The binder covers a patch of a bacterial cytokinin riboside 5'-monophosphate phosphoribohydrolase, made up of an exposed β-strand and the helices and loops around it.

Target sequence: MSNSQNNKIYPKKWLGVFCGAYEGKDDTVHDLVEELGEALARNQIGLVYGGGGIGVMGLIADAVLENNGWVMGVVPKNLLETEMAHASLDELVIVETMHERKRTMYERADIFCALPGGLGTLEEIFEATTWTKLKLHEKYKEVILLDNNGFWGEFIDLLDQITASGFIKPKDRAIISRTDSVSTIISKFENC

Starting binder, a 63-residue minibinder: GGVILILKPKNLTPEKLKKYLKIYDEVAEEYKDDEDIEITIDVEEDENGLNEKIDIKKRPRRR

Here is the predicted structure of the unmutated complex.
Amino acid sequence: MSNSQNNKIYPKKWLGVFCGAYEGKDDTVHDLVEELGEALARNQIGLVYGGGGIGVMGLIADAVLENNGWVMGVVPKNLLETEMAHASLDELVIVETMHERKRTMYERADIFCALPGGLGTLEEIFEATTWTKLKLHEKYKEVILLDNNGFWGEFIDLLDQITASGFIKPKDRAIISRTDSVSTIISKFENC
Amino acid sequence: GGVILILKPKNLTPEKLKKYLKIYDEVAEEYKDDEDIEITIDVEEDENGLNEKIDIKKRPRRR
């Protein structure tokens, strides 16, 4: 008996992706996003993200969906139109506040990944990392910065300087890592 | 408390989204002070068209 309907298998593991509504000036991010989305789908890893349909948010969601992967978006009710909520997600979770949006994303994700982005992406990196440091997640969750052009380089240097100055403990600094390899991200789910 | 709406749609249209948000608003008004509520609307398609299954339950408290 053939299962030709291509019914999606509900993922057991989830990547939370932080990214912005803007595409930036560097088109090489698009290839990285398409590679990530295909890899998530092929490995039955769900995507949880902010639910937007445009910019980098739309690109990562489309990449997963085009490869028959599972996508969950989380959108505050009052931002559904402003952020152009994606119409084709497997789950669209509507919440009352930005606080609930972030909490819902953090609860679903096993690991976090930040794509190149702006201030909102930085906020999410720090908040999710702080939750791991303070053991506010149900388990240890790492934050992986993904780029292919050195975007995160100076940010990593700053974190290392703060750590060397004694304001971040080495074990807490280890929550944040950087890679240019999608396969490295996928391999993290083997120990999750 | 807070209310979360989980949509598992087939071909979500603006008309259907407006319908589901009305359900969200009604539940949020009814339970606004007492409980954290989760509404799930799961849409299935069969030979008679689209069928909606609505489930309303209390969320596990973590606050």

Every structure and outcome here is computed, and none comes from an assay. Each candidate is compared with the baseline, the best design so far. Changes always refer to the binder, and the target's residues are marked as such.

## Candidate 1

What would you expect from Leu5Arg + Leu17Phe? Leu5, in the binder's first strand, packs against target Ile94 and shares a backbone hydrogen bond with it. Leu17, in the helix, only grazes that residue.

Prediction: Expect weaker binding. Arg5 forms a salt bridge with target Glu91 but nears target Arg108, while Phe17 reaches target Leu80, Ala85, Leu92 and Ile94. The strand pairing slips by one residue, perhaps because arginine suits the hydrophobic site poorly.

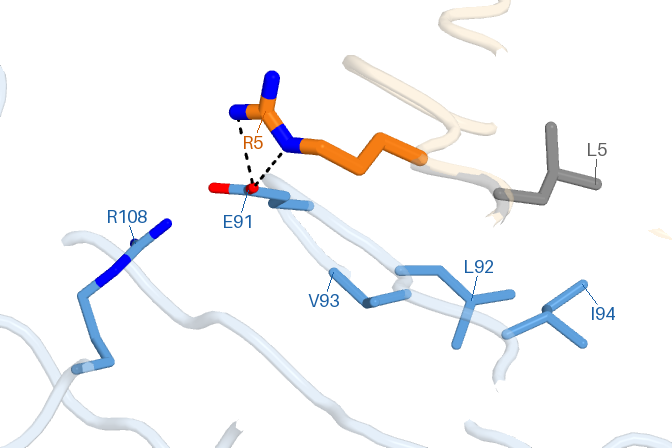
Leu5Arg near target Glu91, Ile94 and Arg108, with the old side chain gray, the new one orange and target residues blue. These views use one predicted model apiece and draw its polar contacts as dashes; only those that persist from model to model count as bonds in the text.

## Candidate 2

Does Lys8Arg + Asn11Val improve predicted affinity? Lys8, in the first strand, rests against target Glu91. Loop residue Asn11 has no stable contact.

Prediction: Yes, better affinity, and both changes enter the baseline. Arg8 adds a salt bridge to target Glu91, while Val11 makes no lasting contact. The charge pair is the likelier cause, though it is not tested alone.

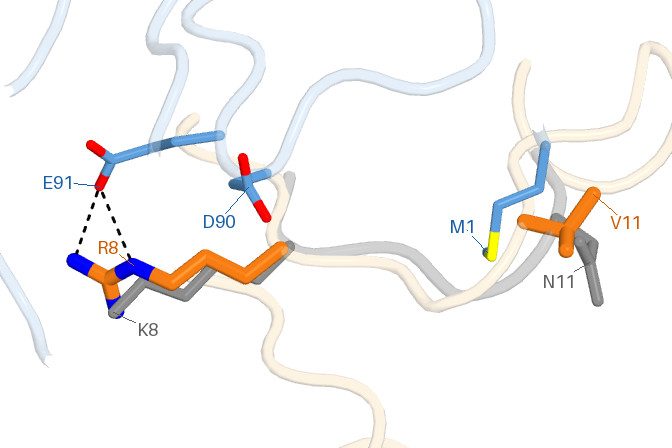
Lys8Arg + Asn11Val, with target Asp90 and Glu91.

## Candidate 3

Is Leu7Asn + Arg8Phe + Tyr24Phe predicted to bind better or worse? Strand residue Leu7 pairs with target Leu92, and Arg8 bridges to target Glu91. Helix residue Tyr24 lies against target Lys77, Ile94 and Glu96, hydrogen-bonding to the last one's backbone.

Prediction: Far worse, with no reliable pose. Losing a hydrophobic side chain, a charge and a hydroxyl together may be too much.

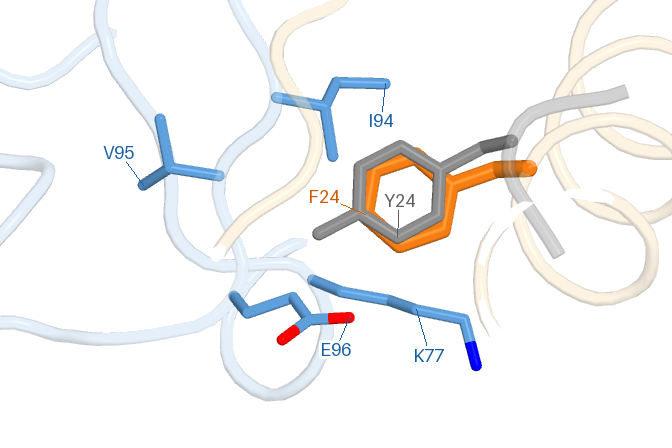
Tyr24Phe, with target Lys77, Ile94 and Glu96.

## Candidate 4

Is Leu12Arg + Leu21Phe predicted to be the better binder? Loop residue Leu12 brushes target Ala87 and Leu92. Leu21, in the helix, nestles against target Lys77, Leu80 and Ile94.

Prediction: No, worse. Arg12 hydrogen-bonds to the backbone of target Ala87 and Leu89, and Phe21 keeps leucine's partners. The contacts do not explain the decline.

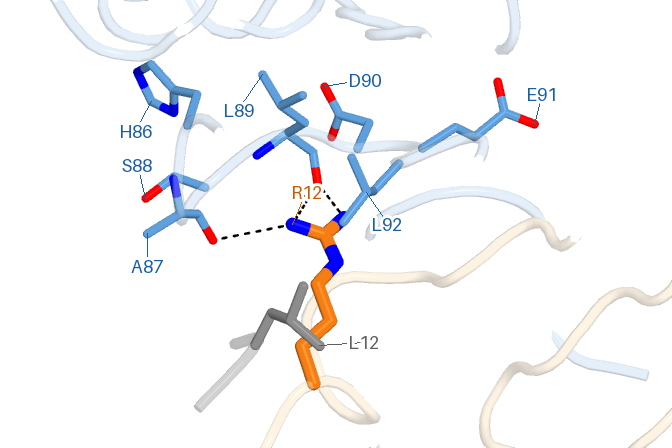
Leu12Arg, with target Ala87, Leu89 and Leu92.

## Candidate 5

What should follow from Gly2Val + Ile4Thr + Lys58Ile + Arg62Lys? In the first strand, Gly2 skims target Glu96 and Glu100, and Ile4 packs against target Val95. Lys58, in the third strand, has no partner. Tail residue Arg62 touches target Arg103 and bridges to target Glu107.

Prediction: Expect stronger binding, and all four changes are carried forward. Val2 packs against target Glu100, and binder Glu38 gains a salt bridge to target Arg103. These gains may outweigh the lighter contacts of Thr4 and Lys62. Ile58 stays off the interface.

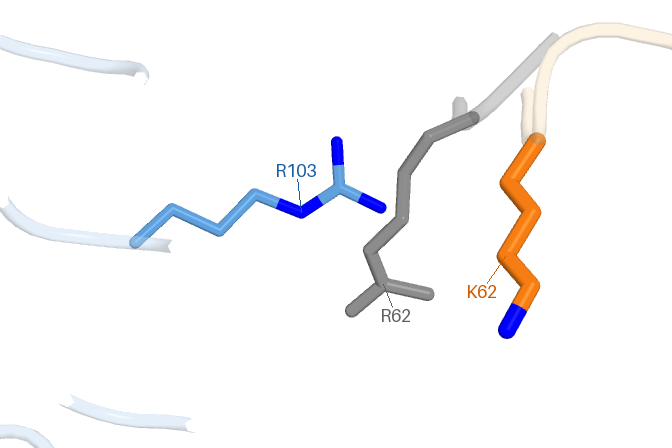
Arg62Lys beside target Arg103, with the old binder laid onto the new pose.

## Candidate 6

Does Arg8Phe + Leu12Ile + Asp25Glu + Glu38Leu raise computed affinity? Arg8, helix residue Asp25 and second-strand residue Glu38 form salt bridges with target Glu91, Lys77 and Arg103, respectively. Leu12 lightly touches target Ala87 and Leu92.

Prediction: No, poorer affinity. Glu25 keeps its bridge and Ile12 gains a backbone bond to target Ala87. However, Phe8 and Leu38 cannot pair charges, which plausibly accounts for the loss.

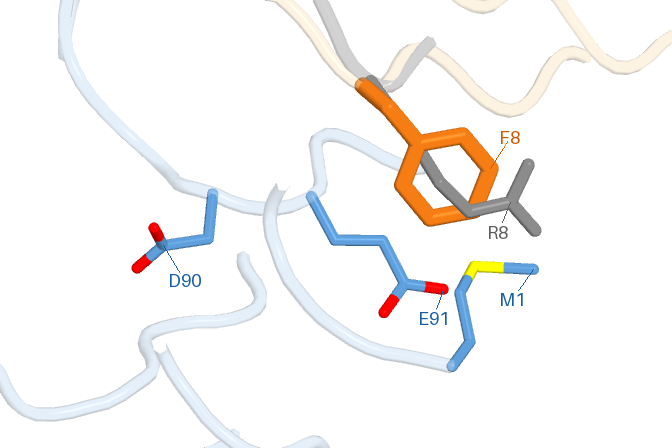
Arg8Phe, with target Met1 and Glu91.

## Candidate 7

Would Leu5Met + Pro9Val help or hurt predicted binding? Leu5 pairs with target Ile94, and Pro9, just past the strand, grazes target Leu89.

Prediction: Modelled binding is far worse, and no dependable pose emerges. Proline's rigid ring may shape the strand's exit, but the two changes are not separated here.

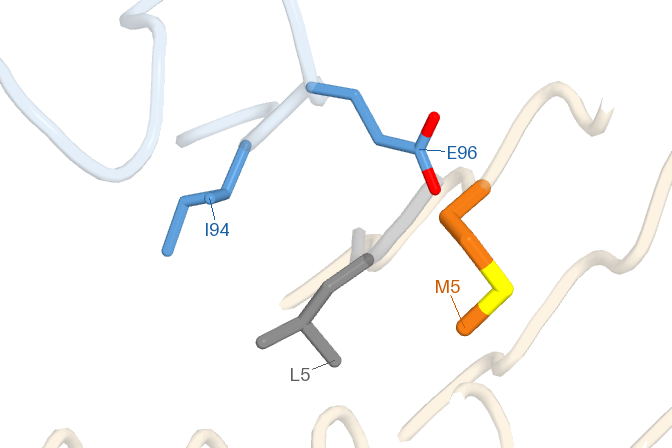
Leu5Met near target Ile94 and Glu96, with the variant laid onto the earlier design's pose.

## Candidate 8

Is Leu12Val + Tyr24Val + Glu44Pro expected to make a better binder? Leu12 brushes target Ala87 and Leu92, and Tyr24 leans on target Lys77. Glu44, in the second strand, has no steady partner.

Prediction: No, much worse. Val12 gains a backbone bond to target Ala87, but Val24 loses contact and binder Glu38 loses its bridge. Valine is probably too short at 24, and Pro44, although off the interface, may disrupt its own strand.

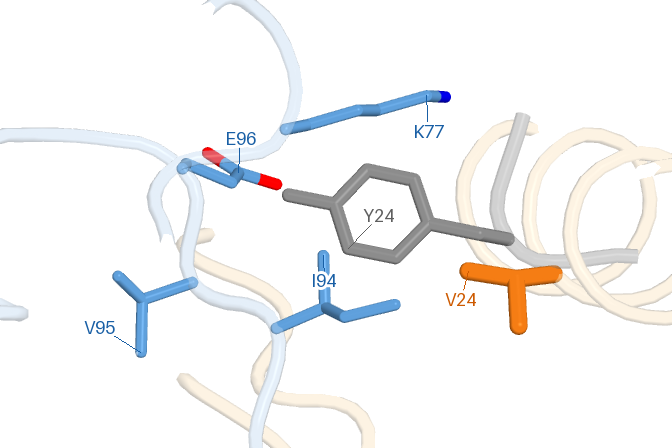
Tyr24Val, with target Lys77 and Glu96.

## Candidate 9

What would you expect from Gly1Leu + Leu5Ile + Leu12Phe? Terminal Gly1 skims target Glu96, Leu5 pairs with target Ile94, and Leu12 grazes target Ala87 and Leu92.

Prediction: Expect weaker binding. Ile5 keeps the pairing, but Leu1 finds no partner and Phe12 hardly reaches target Ala87. Binder Val3 loses its backbone hydrogen bond to target Glu96, and binder Ile6 leaves target Glu91, suggesting a less snug strand.

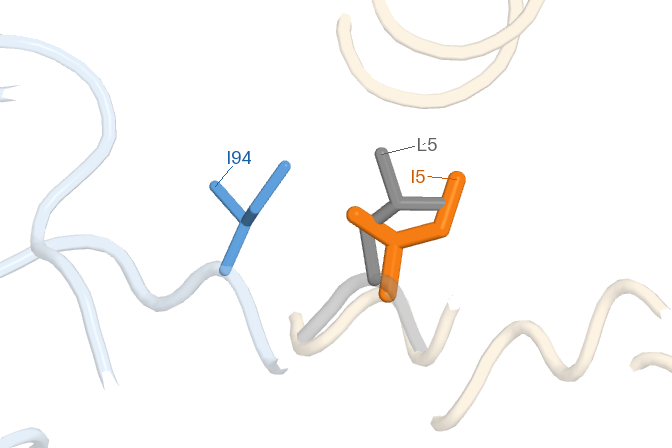
Leu5Ile beside target Ile94.

## Candidate 10

Does Val2Asn + Val3Ile + Leu7Ala + Tyr24Asp give better predicted affinity? Val2 rests on target Glu100, Val3 bonds to target Glu96, Leu7 packs against target Leu92, and Tyr24 against target Lys77.

Prediction: No, far poorer affinity. Asn2 hydrogen-bonds to target Glu100, but Ile3 loses its bond and Ala7 keeps only backbone pairing. Asp24 bridges to target Lys77 while approaching the like-charged target Glu96, and binder Asp25 and Glu38 lose their bridges. The new polar contacts apparently cannot repay these losses.

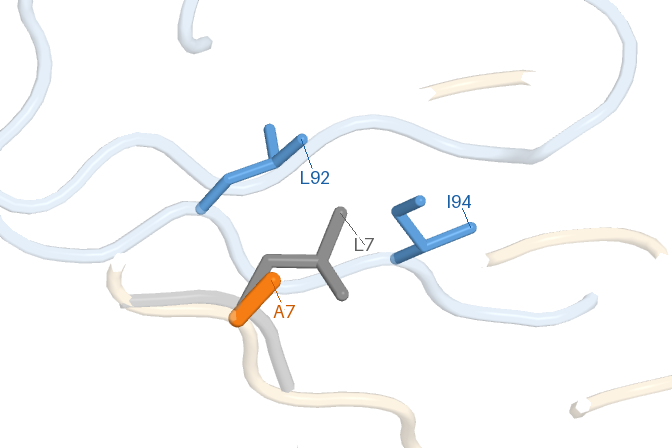
Leu7Ala, with target Leu92 and Ile94.

## Candidate 11

Would Leu12Ile + Leu17Pro be expected to bind better or worse? Leu12 lightly touches target Ala87 and Leu92, as Leu17 does target Ile94.

Prediction: Far worse. Ile12 packs against target Ala87 and Ser88, and Pro17 loses contact. Proline lacks the backbone hydrogen a helix needs, so a distorted binder helix is a reasonable suspicion.

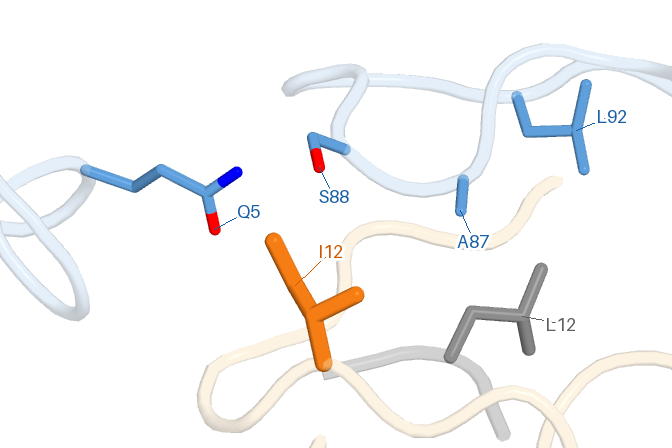
Leu12Ile, with target Ala87, Ser88 and Leu92.

## Candidate 12

Is Ile6Phe + Leu21Asp + Glu44Arg + Glu45Asp a predicted improvement? Strand residue Ile6 lies against target Glu91 and Val93, and Leu21 against target Lys77, Leu80 and Ile94. Neither second-strand glutamate has a lasting contact.

Prediction: No, much worse, with no trustworthy pose. Placing aspartate's charge against hydrophobic residues is probably costly, though the other changes may contribute.

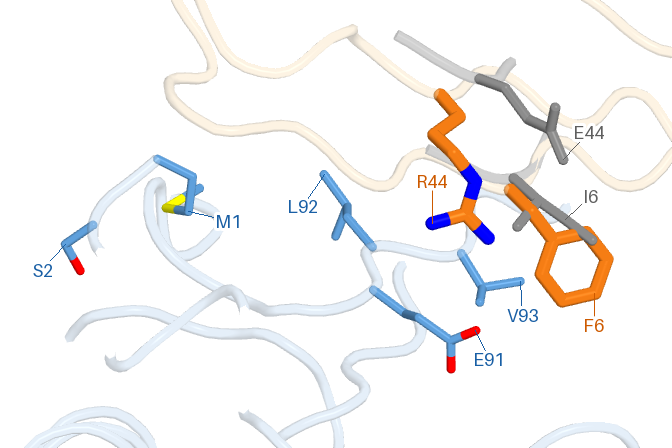
Ile6Phe + Glu44Arg, with target Glu91, Leu92 and Val93.

## Candidate 13

What should follow from Tyr24Arg + Asp46Tyr? Tyr24 packs against target Lys77, while loop residue Asp46 has no partner.

Prediction: Expect weaker binding. Arg24 bridges to target Glu96 but sits near the positive target Lys77. Tyr46 makes no stable contact, and binder Glu38 loses its bridge. Between two opposite charges, position 24 may be an awkward place for either sign.

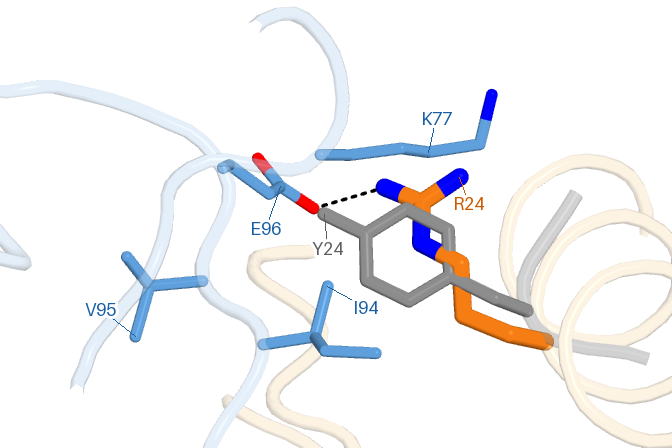
Tyr24Arg, with target Lys77 and Glu96.

## Candidate 14

Does Leu7Ile + Glu30Lys + Arg59Ser improve modelled affinity? Leu7 meets target Leu92 through both backbone and side chain. Glu30 in the helix and Arg59 in the third strand have no steady contacts.

Prediction: Yes, better affinity, and all three changes join the baseline. Ile7 keeps the same contacts, Lys30 and Ser59 add none, and binder Lys62 comes near the like-charged target Arg103. Isoleucine's preference for strands might help, but the contacts leave the gain unexplained.

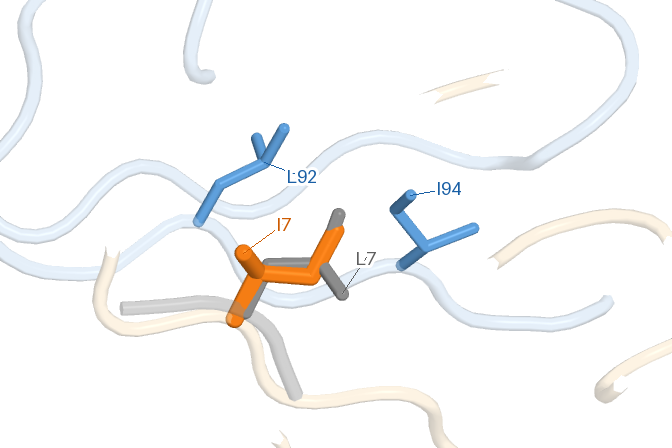
Leu7Ile, with target Leu92 and Ile94.

## Candidate 15

Is Val2Lys + Lys10Asn + Val11Tyr + Leu21Met predicted to bind better or worse? Val2 rests on target Glu100, loop residue Lys10 grazes target Asn6, and Val11 has no partner. Leu21 meets target Lys77, Leu80 and Ile94.

Prediction: Neither; about the same, so the baseline stays. Lys2 and Met21 keep those partners, Asn10 brushes target Ser2, and Tyr11 and binder Leu12 engage target Ala87. These loop contacts may offset the loss of binder Glu38's bridge.

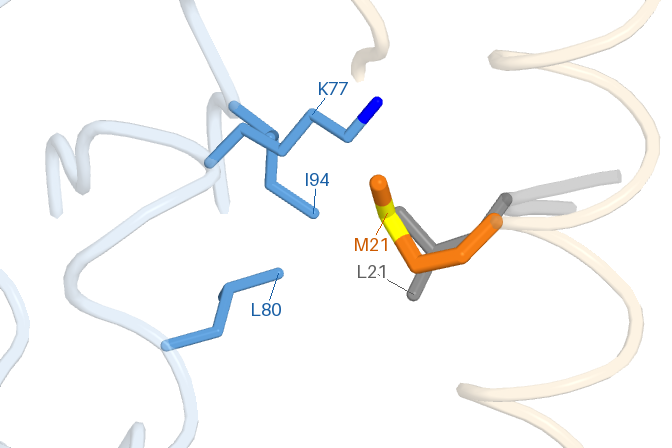
Leu21Met, with target Lys77, Leu80 and Ile94.

## Candidate 16

Is Val3Lys + Leu5Ile + Ile7Leu + Lys10Leu predicted to be the better binder? Val3 bonds through its backbone to target Glu96, Leu5 and Ile7 pair with target Ile94 and Leu92, and Lys10 skims target Asn6.

Prediction: No, far worse. Ile5 and Leu7 stay paired, and Leu10 grazes target Asn3. Lys3 trades the backbone bond for a salt bridge to target Glu100, and binder Glu38 loses its bridge. As in candidate 9, Ile5 and the lost bond at position 3 coincide, so either could matter.

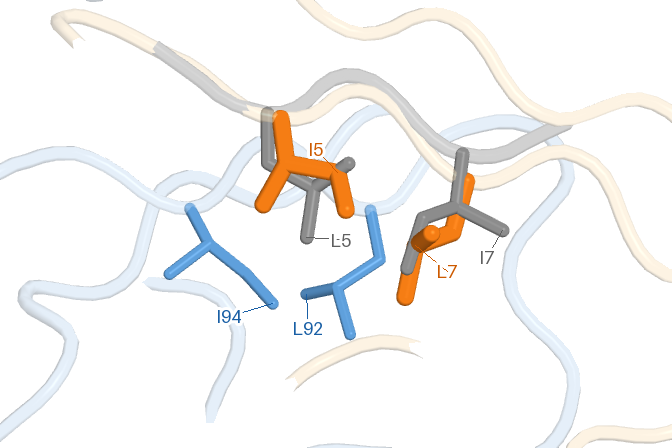
Ile7Leu + Leu5Ile, with target Leu92 and Ile94.

## Candidate 17

What would you expect from Leu5Met + Ile7Leu + Asn48Ser? Leu5 and Ile7 pair with target Ile94 and Leu92, and loop residue Asn48 has no stable contact.

Prediction: Expect roughly unchanged binding, and the baseline stays. Both pairings survive, Leu7 and binder Tyr24 reach target Ile94, and Ser48 remains free. Methionine seems tolerated at 5, which points toward Pro9Val in candidate 7. Leucine's showing at 7 also cautions against crediting isoleucine alone in candidate 14.

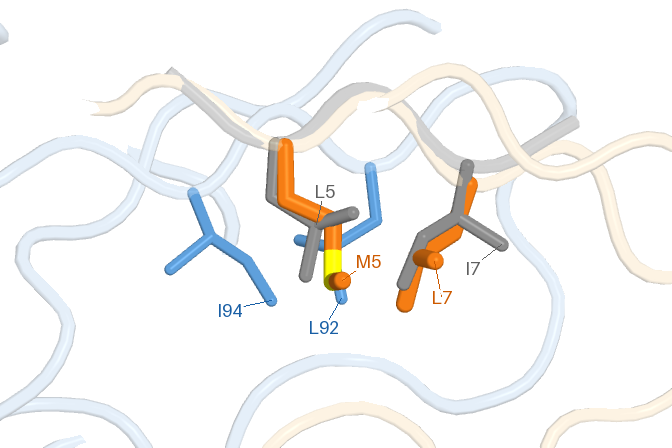
Ile7Leu + Leu5Met, with target Leu92 and Ile94.

## Candidate 18

Does Val2Ala + Ile7Met + Glu47Asp raise predicted affinity? Val2 packs against target Glu100, Ile7 pairs with target Leu92, and loop residue Glu47 brushes target Asn6.

Prediction: No, poorer affinity. Met7 stays paired and reaches target Ile94, Asp47 grazes target Ser2, and Ala2 only skims target Glu96 and Glu100. Reduced packing at 2 or methionine's flexibility could be responsible.

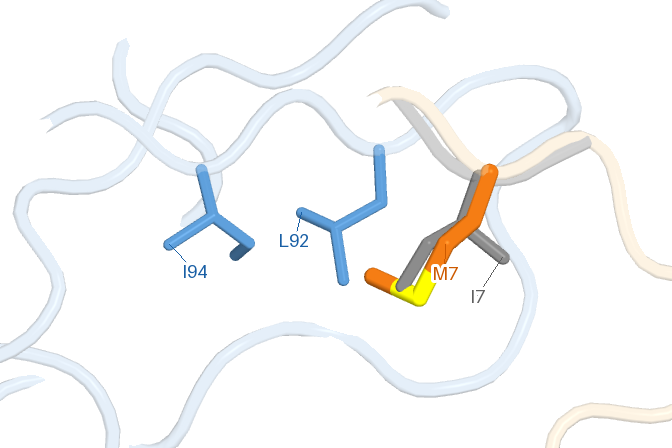
Ile7Met, with target Leu92 and Ile94.

## What this target wants

The best design is candidate 14, which also carries the changes from candidates 2 and 5. It is predicted to bind far better than the starting binder, with a confidently modelled interface.

Final binder: GVVTLIIRPKVLTPEKLKKYLKIYDEVAEKYKDDEDIEITIDVEEDENGLNEKIDIKISPRKR

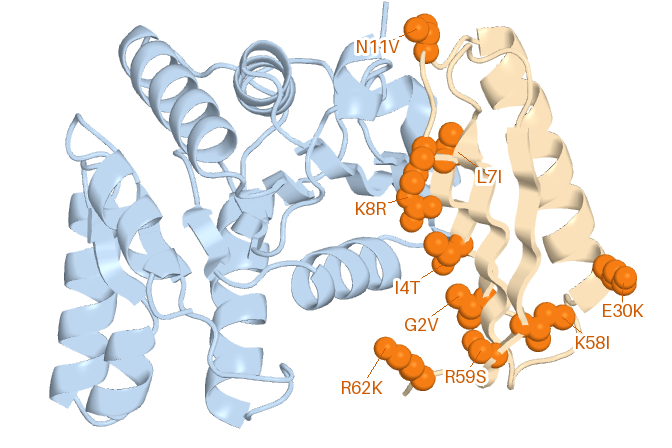
The final complex, with the target pale blue, the binder pale orange and side chains that differ from the start as orange spheres.

The predictions favor a binder strand paired with the target's strand, though every candidate combines changes and single preferences remain inferences. Binder positions 5 and 7 bond to the backbone of target Ile94 and Leu92 and suit hydrophobic side chains: leucine or methionine at 5, isoleucine or leucine at 7. Binder Val2, Val3 and Ile6 extend the contact to target Glu100, Glu96 and Val93.

In the binder's helix, they favor leucine or methionine at 21, against target Leu80 and Ile94, and tyrosine at 24, against target Lys77. Complementary charges surround this core: binder Arg8 with target Glu91, binder Asp25 with target Lys77, binder Glu38 with target Arg103, and binder Lys62 with target Glu107.

The predictions argue against charge at binder positions 5, 21 and 24, small or polar residues at 7, and new prolines in the helix or strands. Binder Pro9 and Leu12 are best kept, since every candidate replacing either is predicted to bind worse. An added salt bridge seems a poor trade when it comes with lost packing or backbone hydrogen bonds.